# Fitting a helical minibinder to a Pseudomonas DUF3077 protein

A histidine projects from a helix of our target, a DUF3077 domain-containing protein from Pseudomonas. Its ring can both form hydrogen bonds and rest against nonpolar side chains, and it lies on the surface that a 78-residue minibinder covers with two helices. Every structure here is predicted, and every verdict on binding is computed from the modelled interface rather than measured.

Target sequence: MNKHTEVNEKLNAGAFKGPVTVPLSFVRCNVERQYLYSVCPGVPAVDALNQASCVLHSVRSALEDAGMAELIVTPSQAWLLHMAVESAKAAIDSVVEGLEKAR

Starting binder: MSPKDKEILRILEEIQEILTEILEDFEEAKEILESLSPEPSEETIRQLEKAAEILETIVEKFFEVLAKAAEVINLLEN

The two are predicted to dock like this:
């Protein structure tokens, strides 16, 4: 059971009526389509998008910092930044899916 | 669906497309970096320059995404 998911659903039912996230799995972790993470449902879209924007801003800043230090991004750093972007995209995808289901 | 909701969805779909491009660019840069020979050569230098160009392109795409995200957040709040 996901305690954070339950709390978000209860708060949203009582306070927020706009679009919310839906469950959406991401990050395939083996060769045959198993996913390791999922977006928690019921998060207000504005909050999910603010968080995604924060992550994306941090990734951009890390790339700019590496360029200014004349450092090459390593494969491990590229993988980590890719993961961060994938999580932000999953949040956005979840909001999109939630909007489409609300019609 | 309200005209506001349609505009939000349209912008979010544009963001989805750009992020897909960014993820593909990250994969290309990672593959180049993983395939580099430890010994310097003209080809190694060209590959490093290509990876750097890809990363710079990614930064430019981030500026577009962040501007669009701010627009959507404003629409959601107002």

Each mutant is made from the best design so far, called the template, and compared with it. Residues belong to the binder unless marked as the target's.

## 1. Position 26

What happens when p.Phe26Gly removes a ring from the first helix? The mutant is expected to be a far weaker binder. Phe26 rests against target Leu81 and His82, and without it the model cannot place the binder reliably. Glycine probably leaves a hole in the interface, and its flexibility may also loosen the helix.

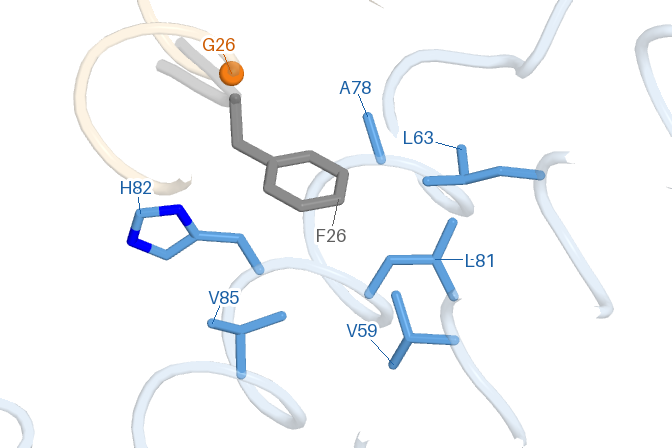
The p.Phe26Gly site, with the old side chain in gray, the new residue in orange and target residues, including Leu81 and His82, in blue. The close-ups each come from a single predicted structure, whose polar contacts are dashed; the text follows the consensus of the predictions, so the two can differ.

## 2. Position 34

Does p.Glu34Ala, near the end of the first helix, make a difference? The predicted effect is about neutral. Glu34 leans on target Pro75, which alanine only grazes. Leu33 also loses that proline, while Lys30 gains target Trp79. The glutamate seems dispensable, but with nothing gained the template keeps it.

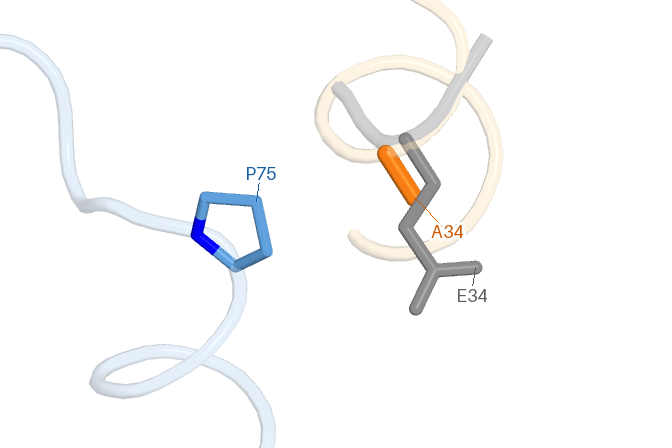
The p.Glu34Ala mutation beside target Pro75.

## 3. Positions 20 and 73

How does p.Thr20Trp/p.Ile73Thr, with one mutation in each helix, fare? It is a much poorer predicted binder. In the template, Thr20 just brushes target Lys89, and Ile73 lies against target Leu49 and Asn50. The mutant has no dependable placement. Added bulk at 20, lost nonpolar surface at 73, or both could be responsible.

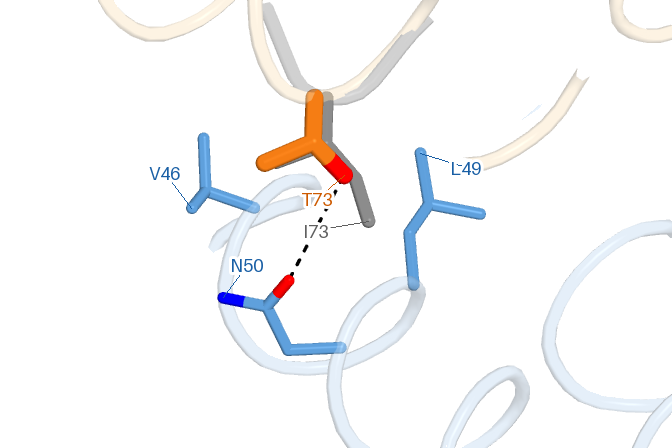
The p.Ile73Thr mutation with target Val46, Leu49 and Asn50.

## 4. Positions 26 and 66

What comes of enlarging two side chains with p.Phe26Tyr/p.Leu66Trp? The pair is predicted to destabilize the complex greatly, leaving its geometry uncertain. Tyrosine adds a hydroxyl to the ring beside target Leu81 and His82. Tryptophan replaces a second-helix leucine nestled among target Ser53, Leu56 and His57. Either might crowd its neighbors.

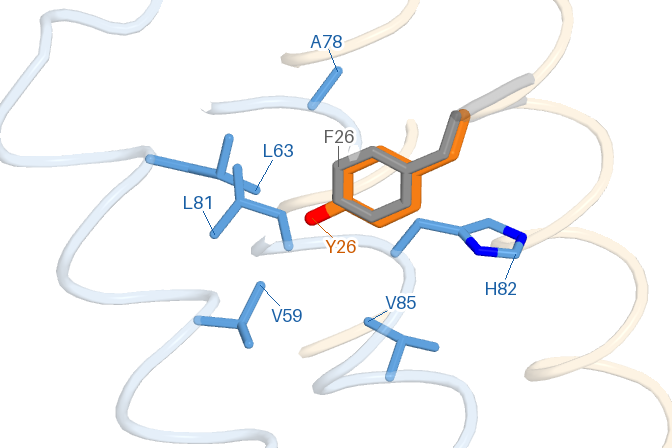
The p.Phe26Tyr mutation near target Val59, Leu81 and His82.

## 5. Position 26

How does a larger aromatic ring do alone, in p.Phe26Trp? By the model, this mutant is far less likely to bind. No trustworthy arrangement emerges to replace the phenylalanine's fit against target Leu81 and His82. Being aromatic and hydrophobic is apparently not enough, which suggests a space with firm limits on size and shape.

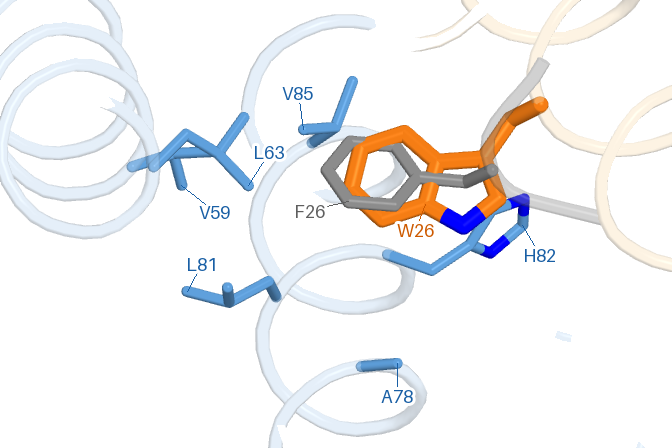
The p.Phe26Trp mutation among target Leu63, Leu81 and His82.

## 6. Positions 12 and 26

What about p.Leu12Met/p.Phe26His, both in the first helix? The predicted effect is strongly negative, and the binder's position becomes unclear. Leu12 contacts target Leu49 and Val96, where methionine would be more flexible. Histidine offers target Leu81 and His82 a smaller, more polar ring. The result fits a preference for phenylalanine, though methionine may share the blame.

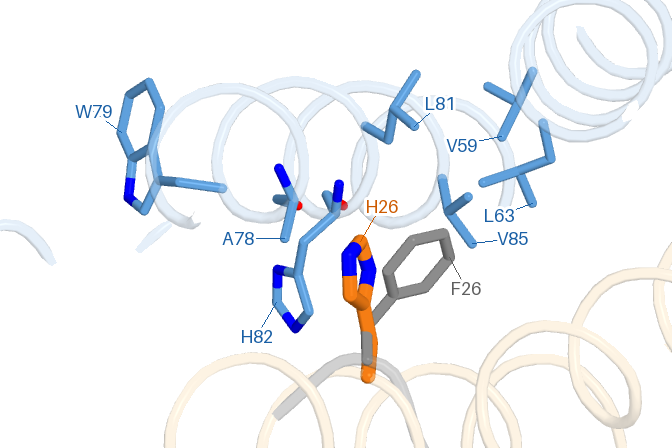
The p.Phe26His mutation, laid onto the template's pose, near target Trp79, Leu81 and His82.

## 7. Position 22

Does the model distinguish two isomers in p.Ile22Leu? It does, and the mutant is a far poorer predicted binder. Ile22, in the first helix, only skims target Val85, and the mutant cannot be placed with confidence, so contacts do not explain the loss. Moving the side chain's branch might disturb packing within the binder.

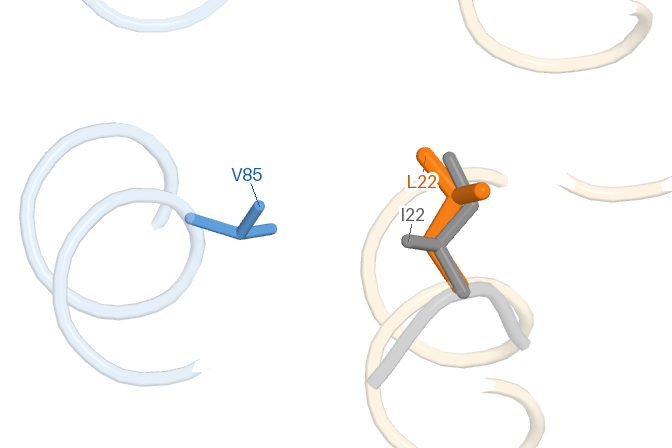
The p.Ile22Leu mutation next to target Val85.

## 8. Position 76

What does p.Leu76Phe do at the end of the second helix? It is predicted to destabilize the complex severely. Leu76 tucks against Pro19 in a target loop and against the target's helical Ala45 and Val46. Phenylalanine yields no reliable complex, perhaps because a broad, rigid ring cannot follow the same contour.

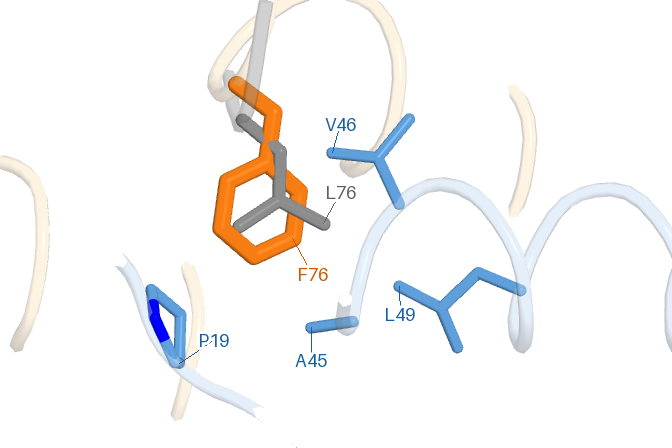
The p.Leu76Phe mutation with target Pro19, Ala45 and Val46.

## 9. Positions 19 and 30

How does the first helix take p.Leu19Phe/p.Lys30Arg? A much weaker binder is expected, with no settled position on the target. Leu19 sits between target Leu56 and Lys89, while Lys30 meets target Ala78. Arginine keeps the positive charge, so crowding by phenylalanine is a plausible cause, but the pair does not isolate it.

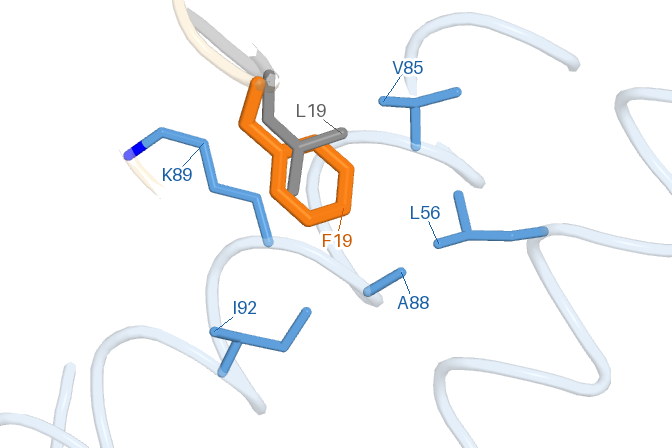
The p.Leu19Phe mutation among target Leu56, Lys89 and Ile92.

## 10. Position 20

Alanine generally favors helices, so what follows from p.Thr20Ala? The predicted effect is negative, though milder than the losses so far. Thr20 makes only glancing contact with target Lys89, and the mutant's placement is uncertain. The contacts leave this result unexplained, and the starting design remains the template.

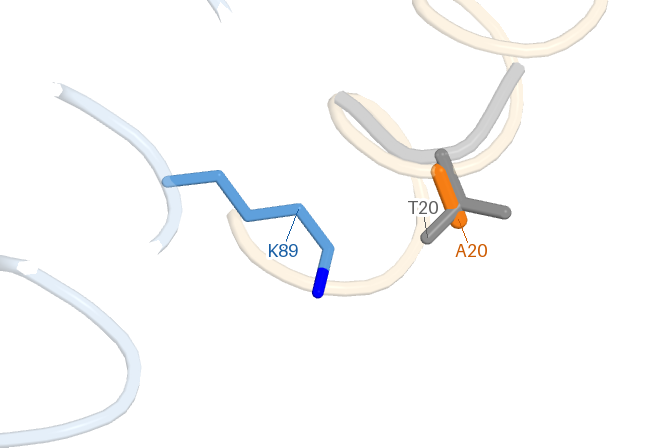
The p.Thr20Ala mutation beside target Lys89.

## 11. Positions 27 and 63

What if p.Glu27Trp/p.Phe63Ala adds a ring to the first helix and takes one from the second? The mutant is a better predicted binder and becomes the template.

Both positions actually lose contact. Glu27 lies against target His82 and hydrogen-bonds to it, whereas tryptophan only brushes it. Phe63 rests on target Arg60, which alanine scarcely reaches. Elsewhere, Phe26 gains target Val85 and Lys30 gains target Trp79. The binder may be settling more comfortably, but this mutant cannot tell us which mutation helps.

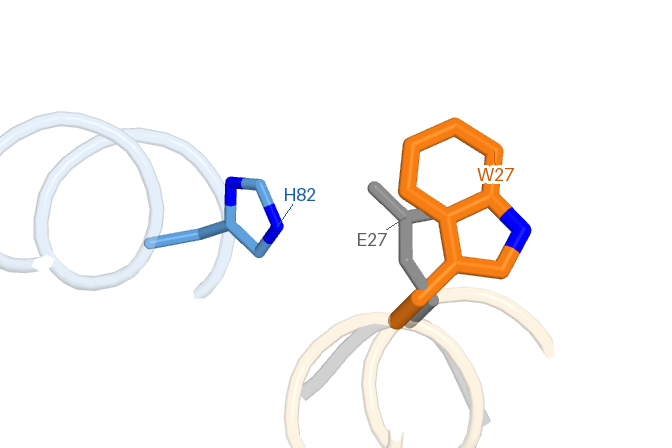
The p.Glu27Trp mutation facing target His82.

## 12. Position 19

How does a shorter side chain fare in p.Leu19Val? The model makes this mutant much less likely to bind and finds no convincing placement for it. Valine probably cannot span target Leu56 and Lys89 as leucine does, and it is less suited to helices. Together with the earlier phenylalanine mutant, this suggests that leucine's particular shape matters.

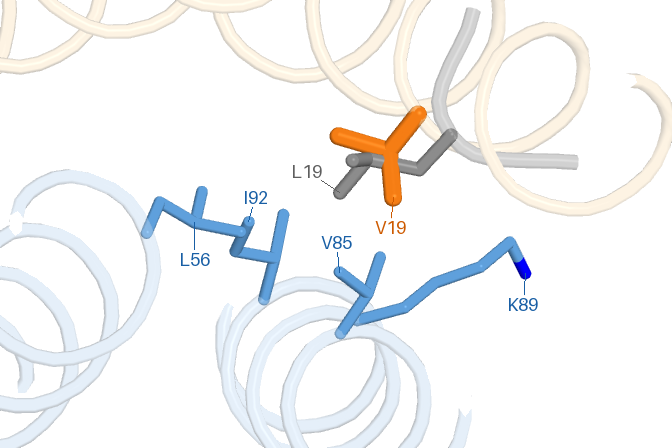
The p.Leu19Val mutation with target Leu56, Val85 and Lys89.

## 13. Position 30

What is the effect of trading charge for a branched hydrocarbon in p.Lys30Ile? The mutation is predicted to stabilize the complex, and it joins the template. Lys30 was touching target Trp79, while isoleucine contacts both that ring and target Ala78. A nonpolar side chain plausibly suits this nonpolar patch, even though Phe26 loses target Val85 and Leu55 loses target Val73.

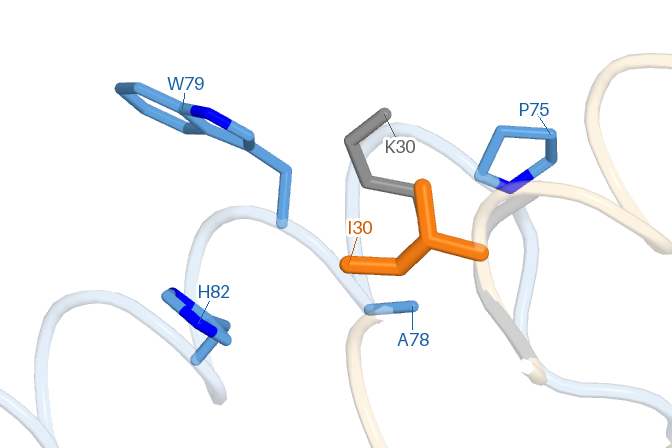
The p.Lys30Ile mutation near target Ala78 and Trp79.

## 14. Positions 22 and 23

What happens when p.Ile22Thr/p.Leu23Asn makes the middle of the first helix more polar? The mutant is expected to be a weaker binder. Leu23 reaches target His82, Val85 and Glu86, but asparagine keeps only the histidine. Position 22 skims target Val85 as before.

Nearby, Phe26 trades target Val59 for Val85, Trp27 closes on target His82, and Leu55 regains target Val73. Lost hydrophobic packing probably outweighs these shifts, though either mutation could contribute.

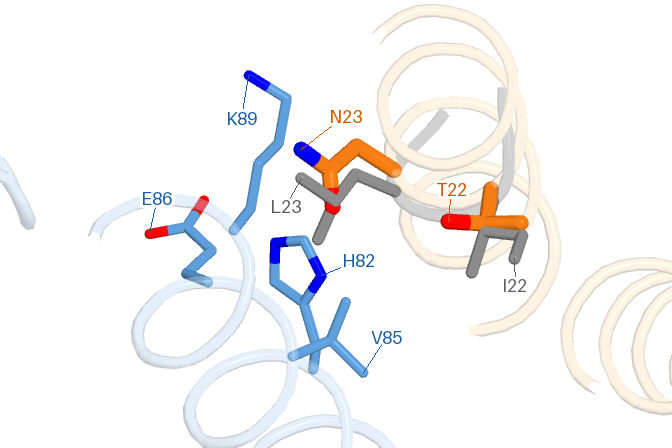
The p.Ile22Thr/p.Leu23Asn mutations with target His82, Val85 and Glu86.

## 15. Position 27

What does returning to glutamate with p.Trp27Glu do? The predicted effect is positive, and this mutant becomes the template. Where tryptophan only grazes target His82, glutamate lies against the ring and restores the hydrogen bond, a likely source of the gain.

This also suggests that p.Phe63Ala drove the improvement in mutant 11, although it is never tried alone and position 30 has since changed. A favorable pair can hide an unfavorable member.

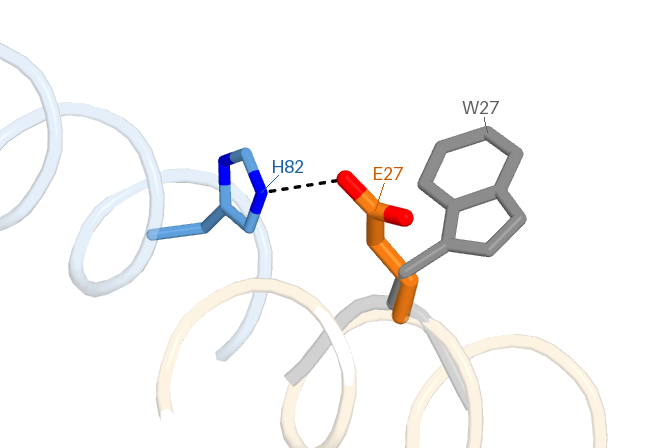
The p.Trp27Glu mutation facing target His82.

## 16. Positions 8 and 69

How does p.Ile8Glu/p.Ala69Leu, adding charge to the first helix and bulk to the second, compare? By the model it is about as likely to bind, so the template stands. Position 8 hardly reaches target Leu99 in either form. Ala69 only brushes target Ser53, while leucine engages target Leu49, Ser53 and Ile92.

Leu48 also gains target Ile72, but Val72 loses target Leu49 and Leu76 loses target Pro19. The gains and losses may simply cancel.

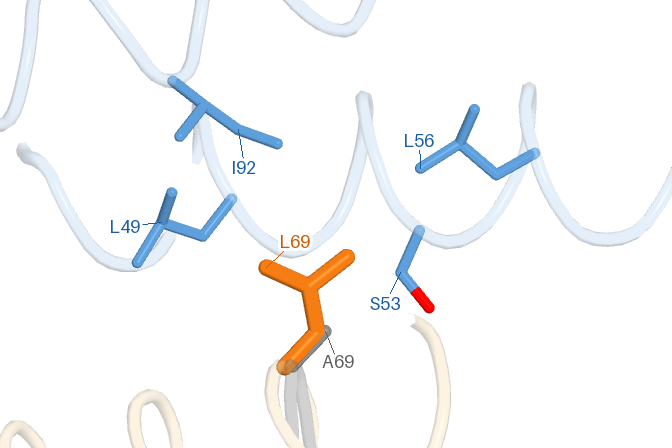
The p.Ala69Leu mutation among target Leu49, Ser53 and Ile92.

## 17. Position 58

Does a more flexible side chain in the second helix, p.Ile58Met, change things? The mutant is expected to bind about equally well and is not carried forward. Ile58 rests on target Leu63, which methionine only skims. Meanwhile Phe62 picks up that leucine and Ile22 gains target Val85, perhaps making up the difference.

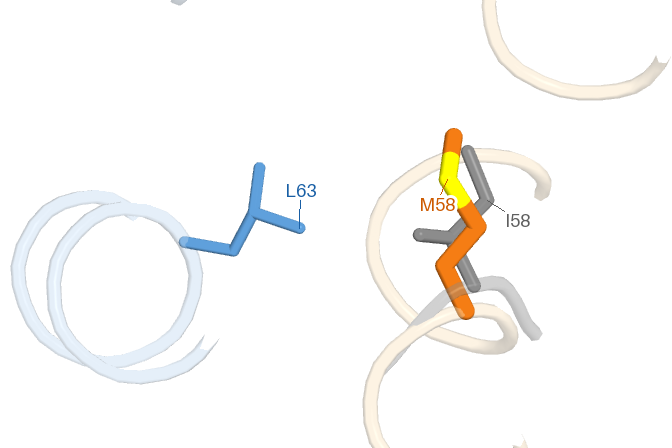
The p.Ile58Met mutation beside target Leu63.

## What this target wants from a binder

The best design overall is mutant 15, which differs from the start by p.Lys30Ile/p.Phe63Ala. It is a far better predicted binder than the start, and its interface is modelled with confidence.

Final binder: MSPKDKEILRILEEIQEILTEILEDFEEAIEILESLSPEPSEETIRQLEKAAEILETIVEKFAEVLAKAAEVINLLEN

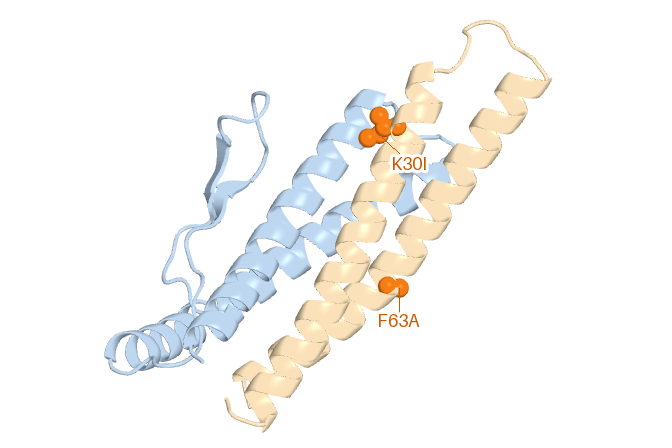
The whole final complex, with the target in pale blue, the binder in pale orange and the side chains changed by p.Lys30Ile/p.Phe63Ala as orange spheres.

The predictions favor a long hydrophobic face with closely fitted side chains. The clearest preferences are phenylalanine at 26 against target Val59, Leu81 and His82, leucine at 19 between target Leu56 and Lys89, and leucine at 76 by target Pro19, Ala45 and Val46. Leu12, Leu23, Leu66 and Ile73 also look worth keeping, though their evidence comes only from paired mutations. Phe62 and the hydrogen bond from Gln16 to target Asp93 belong to the modelled interface but are untested.

Around target His82, the predictions favor a hydrogen-bonding glutamate at 27, along with a nonpolar isoleucine at 30 for target Ala78 and Trp79. Opposite target Arg60, alanine at 63 appears preferable to phenylalanine. Positions 8, 34, 58 and 69 tolerate the changes tried.

The models argue against resizing the side chains at 19, 26 and 76, and against making 22 and 23 polar together. They also favor keeping Thr20 and Ile22, since even a residue that hardly meets the target can be costly to change.